Editing a minibinder against a phage tail tube protein

The target is GTA-gp10, a phage tail tube protein from Sphingopyxis, and the sequence used here may cover just one domain. Its binding site is mostly helical, with adjoining loops and a mix of hydrophobic and polar residues.

Target sequence: MTNATTPSVKIVDIGGTAHTLKFNFGMARLAEQELGVSLMSAFRENSAAMNTISAVWWAALQANHPMSREAADELIDAAGLEQVTTWLVEGLGQYFGGGKASPEGAPGNAPKTGQTHP

Starting binder, 81 residues: SREEMVNMLKNLVESVFRVLASRKGKEVKFEEKKEGNKLILYVTVKSSDDEYRYELEIKDDDDKSKFSVKFEKEGVKIIRN

Computed backbone of the complex, before any changes:
Amino acid sequence: MTNATTPSVKIVDIGGTAHTLKFNFGMARLAEQELGVSLMSAFRENSAAMNTISAVWWAALQANHPMSREAADELIDAAGLEQVTTWLVEGLGQYFGGGKASPEGAPGNAPKTGQTHP
Amino acid sequence: SREEMVNMLKNLVESVFRVLASRKGKEVKFEEKKEGNKLILYVTVKSSDDEYRYELEIKDDDDKSKFSVKFEKEGVKIIRN
Repeated sequence: MTNATTPSVKIVDIGGTAHTLKFNFGMARLAEQELGVSLMSAFRENSAAMNTISAVWWAALQANHPMSREAADELIDAAGLEQVTTWLVEGLGQYFGGGKASPEGAPGNAPKTGQTHP
Repeated sequence: SREEMVNMLKNLVESVFRVLASRKGKEVKFEEKKEGNKLILYVTVKSSDDEYRYELEIKDDDDKSKFSVKFEKEGVKIIRN
């Protein structure tokens, strides 16, 4: 039972401009807030894959490149959805799979209730 | 669990590539291969003019507590007469 995650940083080039993706607790929290569900639930939902990619991408940018969801989506168009997906999978894999981390959360009883939305 | 994470990442990649291929009118094919403690997902996206292959390697090195992800893209041009 490991619940630690390993923050990671990934620098990517989009149209000649470097962008920093940060995968940490803050990114995960922002993405879940935007999605209204846990990341684990969002990743299981095939029909919501595009929204999930958009939200996680936006969240990963916020620490170093604050912008609107719409602006982040424009960067996806510029970089290509395939490329963005690969960058996110690598970063999320590092974040959730690094160290002794385990996605063990108390099932549905976390002190933070996921039903509240902004 | 780490196994659940690997499956979720695989499912996410498959879902995205299905949508991407559908939007571009291209075919997509998935193949997976387990080699001991590695999962390799092969994605082929193709049309009449080209074919692109993507490889996602998820490695549980030595034990299940270690997880690394590698993603590679390679283009395969369709030879035209």

The binder meets the site chiefly with its first helix and its third and fourth strands. All structures and outcomes here are computed predictions, and none is measured. Each mutant is compared with the reference, the best design so far, and edited positions are always the binder's.

1. Q: What happens with F to M at position 17 and S to G at position 65? A: The pair is predicted to improve binding and becomes the reference. In the helix, F17 rests against target E82, whereas M17 has no lasting contact. In the fourth strand, S65 only grazes target G97 and G99, while G65 forms a backbone hydrogen bond with target G98. Glycine's flexibility may allow this, but the pose also shifts, and neither edit can be credited alone.

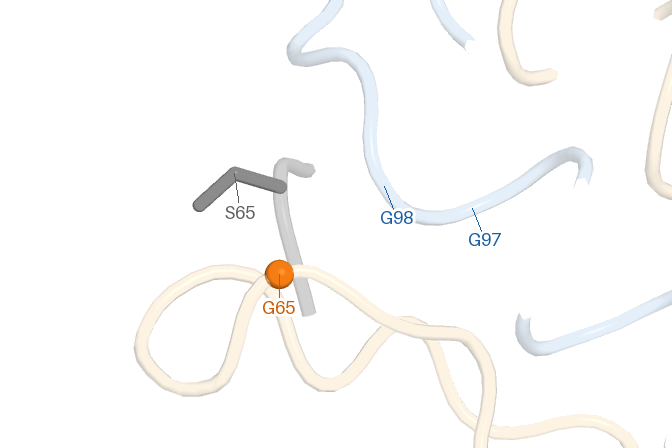
S to G at position 65 near target G97 and G98, with the old binder overlaid on the new pose, the old side chain gray, the new orange and the target blue. Throughout, dashed lines are the polar contacts of just the one model drawn; some don't hold up in repeat predictions, and the text doesn't count them.

2. Q: How about V to G at position 16? A: This mutant comes out ahead in the prediction and is carried forward. V16 packs against target I53, L81 and T85, which glycine hardly reaches. Binder S15 loses its hydrogen bond to target N46, but binder N11, L12 and R18 gain contact with target F43, L88 and N46, respectively. Removing bulk may let the helix settle more snugly.

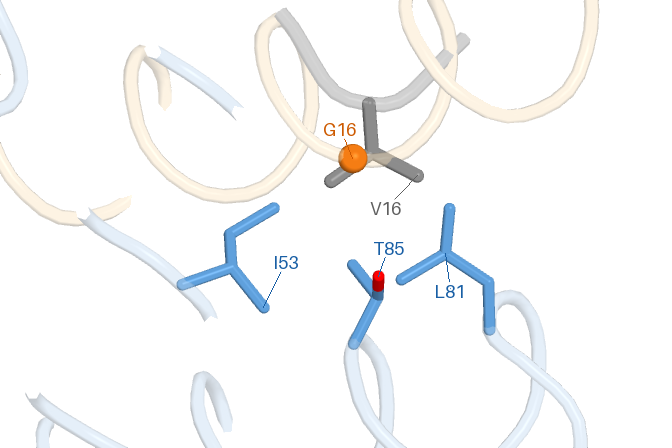
V to G at position 16, with target I53, L81 and T85.

3. Q: What does K to I at position 66 do? A: It is predicted to impair binding severely. The backbone hydrogen bond from K66 to target G97 gives way to packing against target G98, G99 and K100. Binder M17 gains a contact, while R18 and V19 lose some. Since isoleucine has the same backbone groups, the side chain presumably changes how the strand sits.

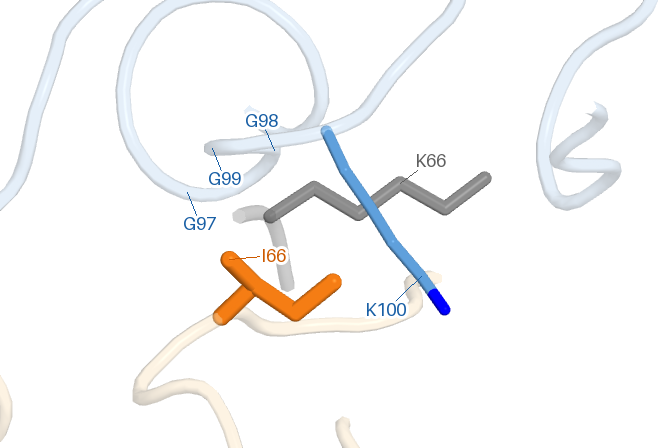
K to I at position 66 beside target G97, G98, G99 and K100, with the old binder overlaid on the new pose.

4. Q: And N to D at position 11? A: The edit is predicted to be tolerated, with essentially no change, so the reference stays. Both residues lie against target F43. Their similar shape seems to matter more than the added charge.

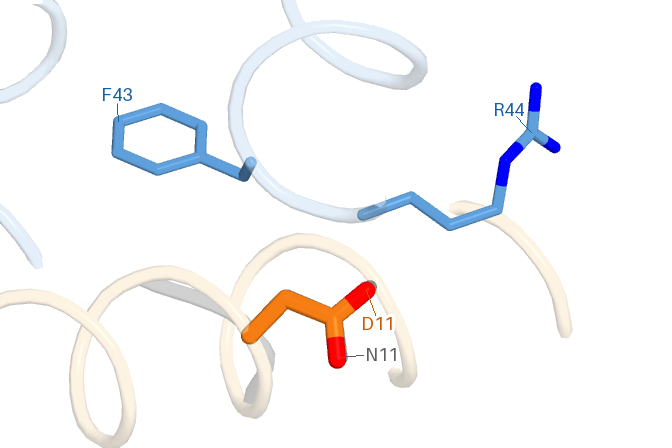
N to D at position 11, with target F43 and R44.

5. Q: What follows from E to Q at position 4 and Y to Q at position 54? A: The mutant is far less likely to bind, by the model, and has no reliable placement. In the reference, E4 only brushes target M40, while Y54, in the third strand, packs against target E82 and hydrogen-bonds to it. Losing the tyrosine's ring and reach is the likelier cause, though the edits are not separated.

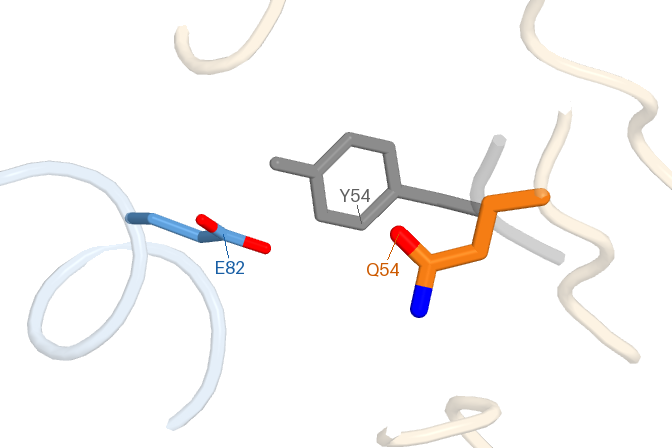
Y to Q at position 54, with target E82.

6. Q: How do L to F at position 12 and R to F at position 18 fare? A: They come out far behind in the prediction, with no trustworthy pose. L12 nestles among target F43, T85, L88 and V89, and R18 hydrogen-bonds to target N46. A rigid ring could crowd the first spot and cannot make the side-chain bond at the second.

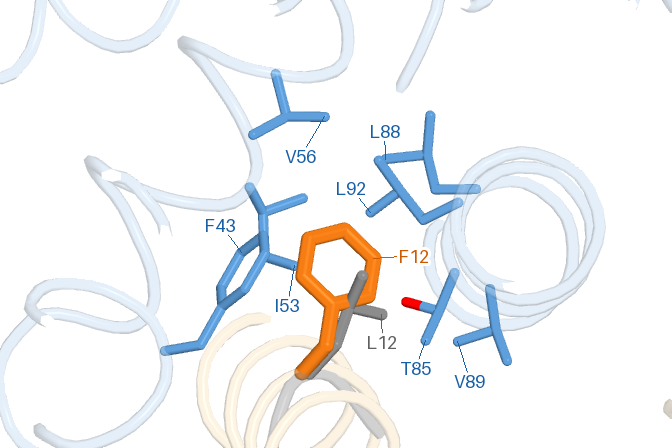
L to F at position 12, with target F43, I53, T85, L88, V89 and L92 among the residues drawn.

7. Q: What about E to D at position 4? A: Predicted binding is about the same, and the reference is unchanged. Either acid just skims target M40, so shortening this helix side chain has little to disturb.

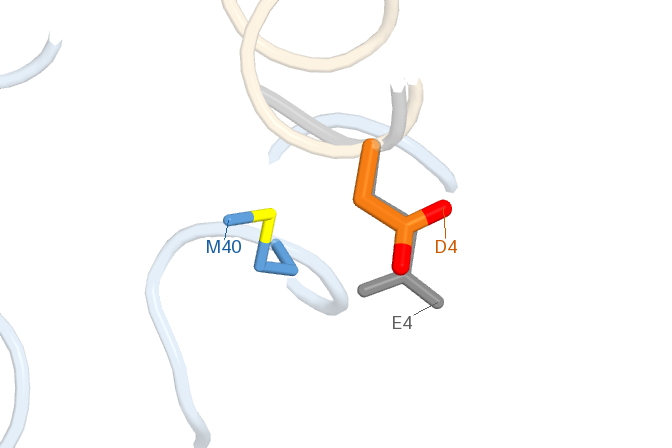
E to D at position 4, with target M40.

8. Q: What comes of N to M at position 11 and V to Q at position 13? A: Together they are predicted to impair binding. M11 keeps the contact with target F43 and adds R44. V13 touches target T85 and V89, but Q13 retains only V89, and binder S15 and R18 also lose contacts. Polar glutamine may suit this patch poorly, though either edit could be responsible.

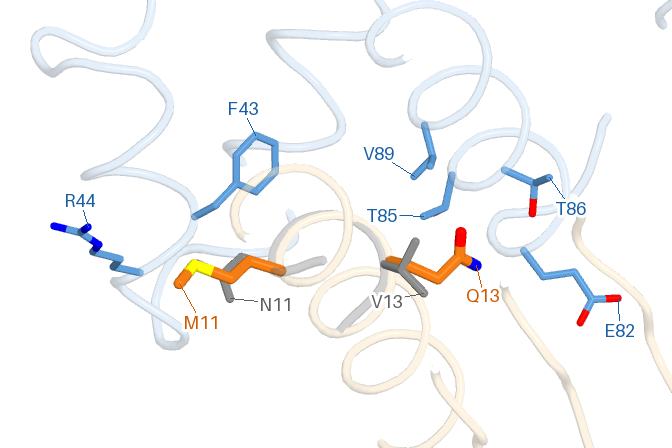
N to M at position 11 and V to Q at position 13, with target F43, R44, E82, T85, T86 and V89.

9. Q: What happens with S to H at position 1 and L to F at position 12? A: The model finds this mutant much less likely to bind and cannot place it with confidence. S1, at the chain's tip, has no regular target contact, whereas L12 sits in the hydrophobic patch by target F43 and V89. The result echoes mutant 6 and suggests that phenylalanine fits badly there.

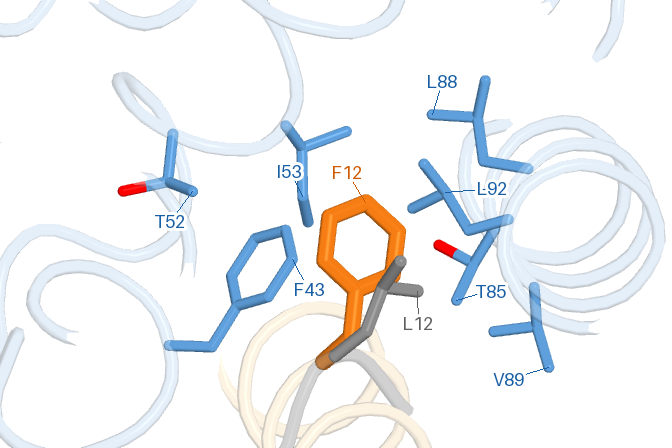
L to F at position 12, with target F43, T52, I53, T85, L88, V89 and L92.

10. Q: How about K to Y at position 66 and F to S at position 71? A: The pair is predicted to be very damaging, leaving no dependable pose. Both edits affect the fourth strand, where the backbone of K66 bonds to target G97 and F71 rests on target T86. Tyrosine may unsettle the first contact, and serine is probably too small for the second.

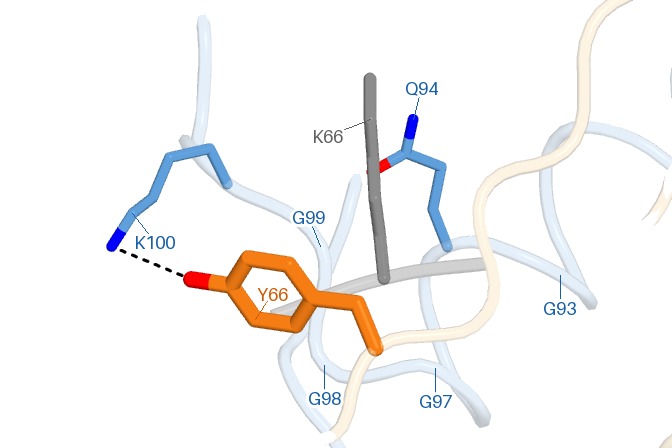
K to Y at position 66, with target G93, Q94 and G97 through K100.

11. Q: And L to M at position 12 with G to F at position 65? A: This mutant falls far behind in the prediction, and its placement is uncertain. Methionine changes the shape presented to target F43, T85, L88 and V89. Phenylalanine adds bulk where G65 makes its backbone bond to target G98. Either could spoil the fit.

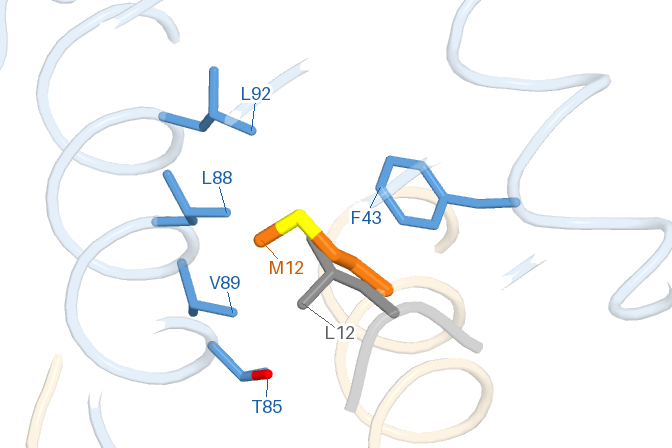
L to M at position 12, with target F43, T85, L88, V89 and L92.

12. Q: What do G to S at position 16 and K to L at position 66 do? A: The mutant is less likely to bind, by the model. Where glycine only grazes the target, S16 packs against target T85 and hydrogen-bonds to it. L66, however, loses the backbone bond to target G97, and binder F67 comes off target F96. Other helix contacts come and go. A loosened strand may outweigh the gains, but serine's own effect is unresolved.

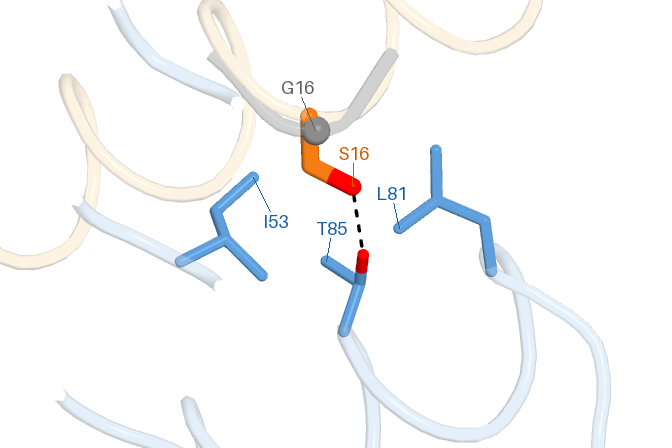
G to S at position 16, with target I53, L81 and T85.

13. Q: What follows from L to K at position 20 and K to T at position 66? A: Predicted binding is greatly impaired, and no convincing pose emerges. L20 in the helix lies against target E82. Lysine could in principle pair with that acid, but it gives up leucine's hydrophobic shape. Threonine, meanwhile, may disturb the strand's bond to target G97.

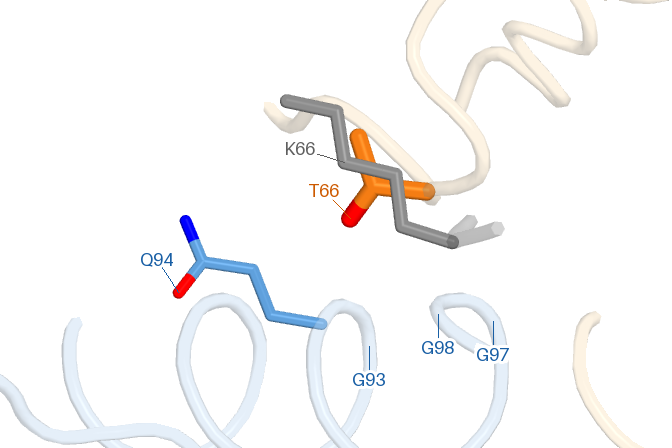
K to T at position 66, with target G93, Q94, G97 and G98.

14. Q: How does L to I at position 9 fare? A: It is predicted to be severely damaging, with no reliable pose. L9 fits against target V89, L92 and G93. Isoleucine is equally large but branches closer to the backbone, so this spot appears to demand a particular shape.

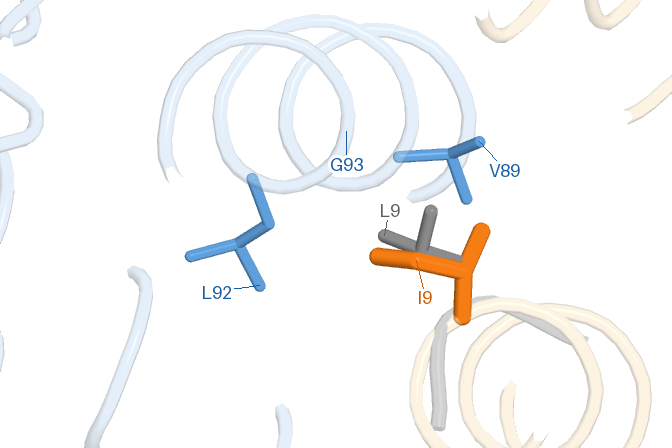
L to I at position 9, with target V89, L92 and G93.

15. Q: What about L to S at position 12? A: The mutant comes out far behind in the prediction and cannot be placed confidently. Small, polar serine probably cannot replace leucine's packing against target F43, T85, L88 and V89. As a lone edit, it points directly to this position's importance.

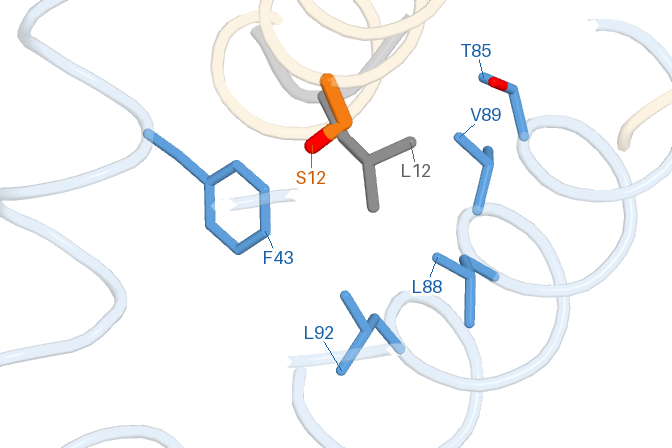
L to S at position 12, with target F43, T85, L88, V89 and L92.

16. Q: What comes of L to V at position 12 and V to L at position 19? A: The pair is predicted to be advantageous and becomes the reference. V12 keeps target F43 and V89 but lets go of T85 and L88. L19 keeps target M50 and L81 but drops A49, and binder R18 leaves target N46. These losses do not explain the gain. Shifting hydrophobic bulk along the helix may help, but neither edit is tested alone.

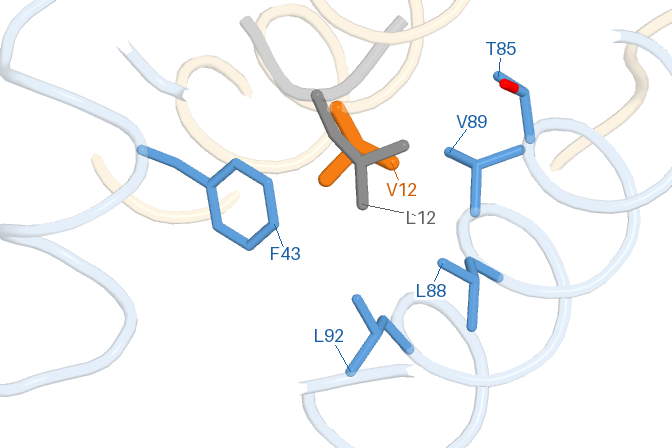
L to V at position 12, with target F43, T85, L88, V89 and L92.

17. Q: What happens with V to I at position 13 and R to E at position 23? A: By the model, this mutant is far less likely to bind. I13 holds target V89 but loses T85. R23 forms a salt bridge with target D77, whereas E23 only brushes target L81. Contacts also shift at binder M17, K66 and F67. Turning an attraction into a possible repulsion is a plausible cause, though isoleucine may contribute.

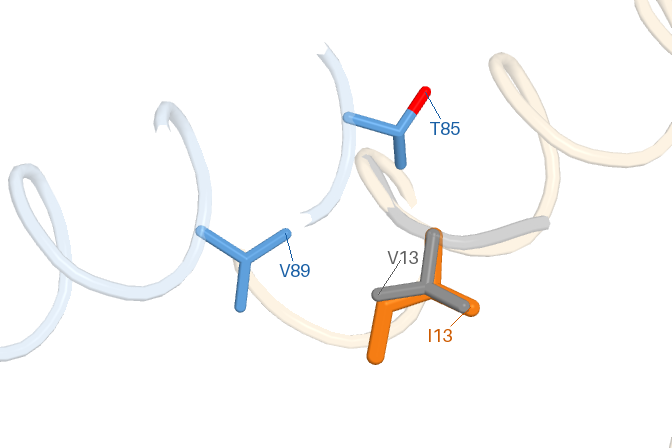
V to I at position 13, with target T85 and V89.

18. Q: And S to M at position 15? A: It is predicted to improve binding and is kept. S15 touches target I53, while M15 spreads across target F43, A49, T52 and I53. The long, flexible side chain seems to fill a largely hydrophobic space that serine leaves open.

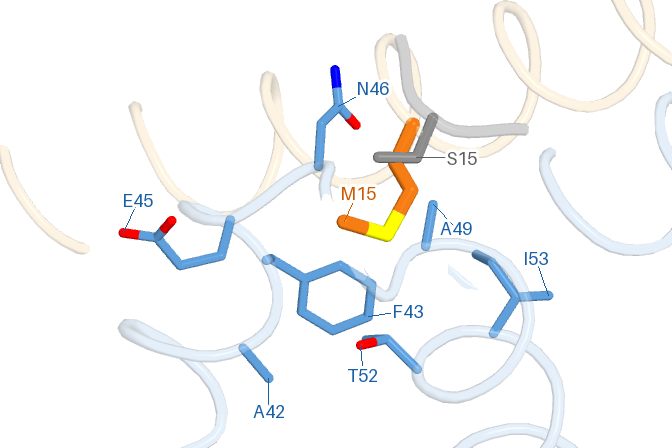
S to M at position 15, with target A42, F43, E45, N46, A49, T52 and I53.

Mutant 18 is the best design overall, far ahead of the start in predicted binding and with a confidently modelled interface. It carries V12, M15, G16, M17, L19 and G65.

Final sequence: SREEMVNMLKNVVEMGMRLLASRKGKEVKFEEKKEGNKLILYVTVKSSDDEYRYELEIKDDDDKGKFSVKFEKEGVKIIRN

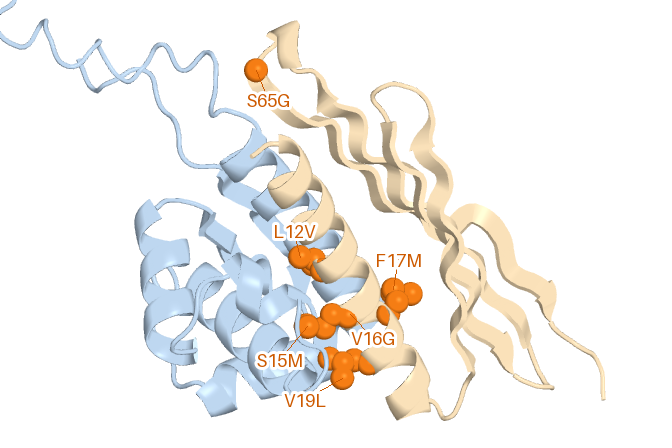
The final complex, with the target pale blue, the binder pale orange and the side chains that differ from the start as orange spheres.

So what does this target want? The predictions favor a helix with well-fitted hydrophobic side chains. Binder M5 and M8 cover target M40 and F96, and L9 meets target V89, L92 and G93. Compact V12 and long M15 share target F43, while L19 lies by target M50. Glycine is favored over valine at position 16, and positions 4 and 11 accept conservative swaps.

Around that core, the predictions favor keeping binder R23 opposite target D77, Y54 against target E82, and flexible G65 and K66 by the target's glycine-rich stretch, with F67, V69 and F71 packing along the strand. They argue against isoleucine at positions 9 and 66 and serine at position 12. With less certainty, because the edits come in pairs, they also disfavor phenylalanine at position 12, an acid at 23, glutamine at 54 and the other replacements tried for K66.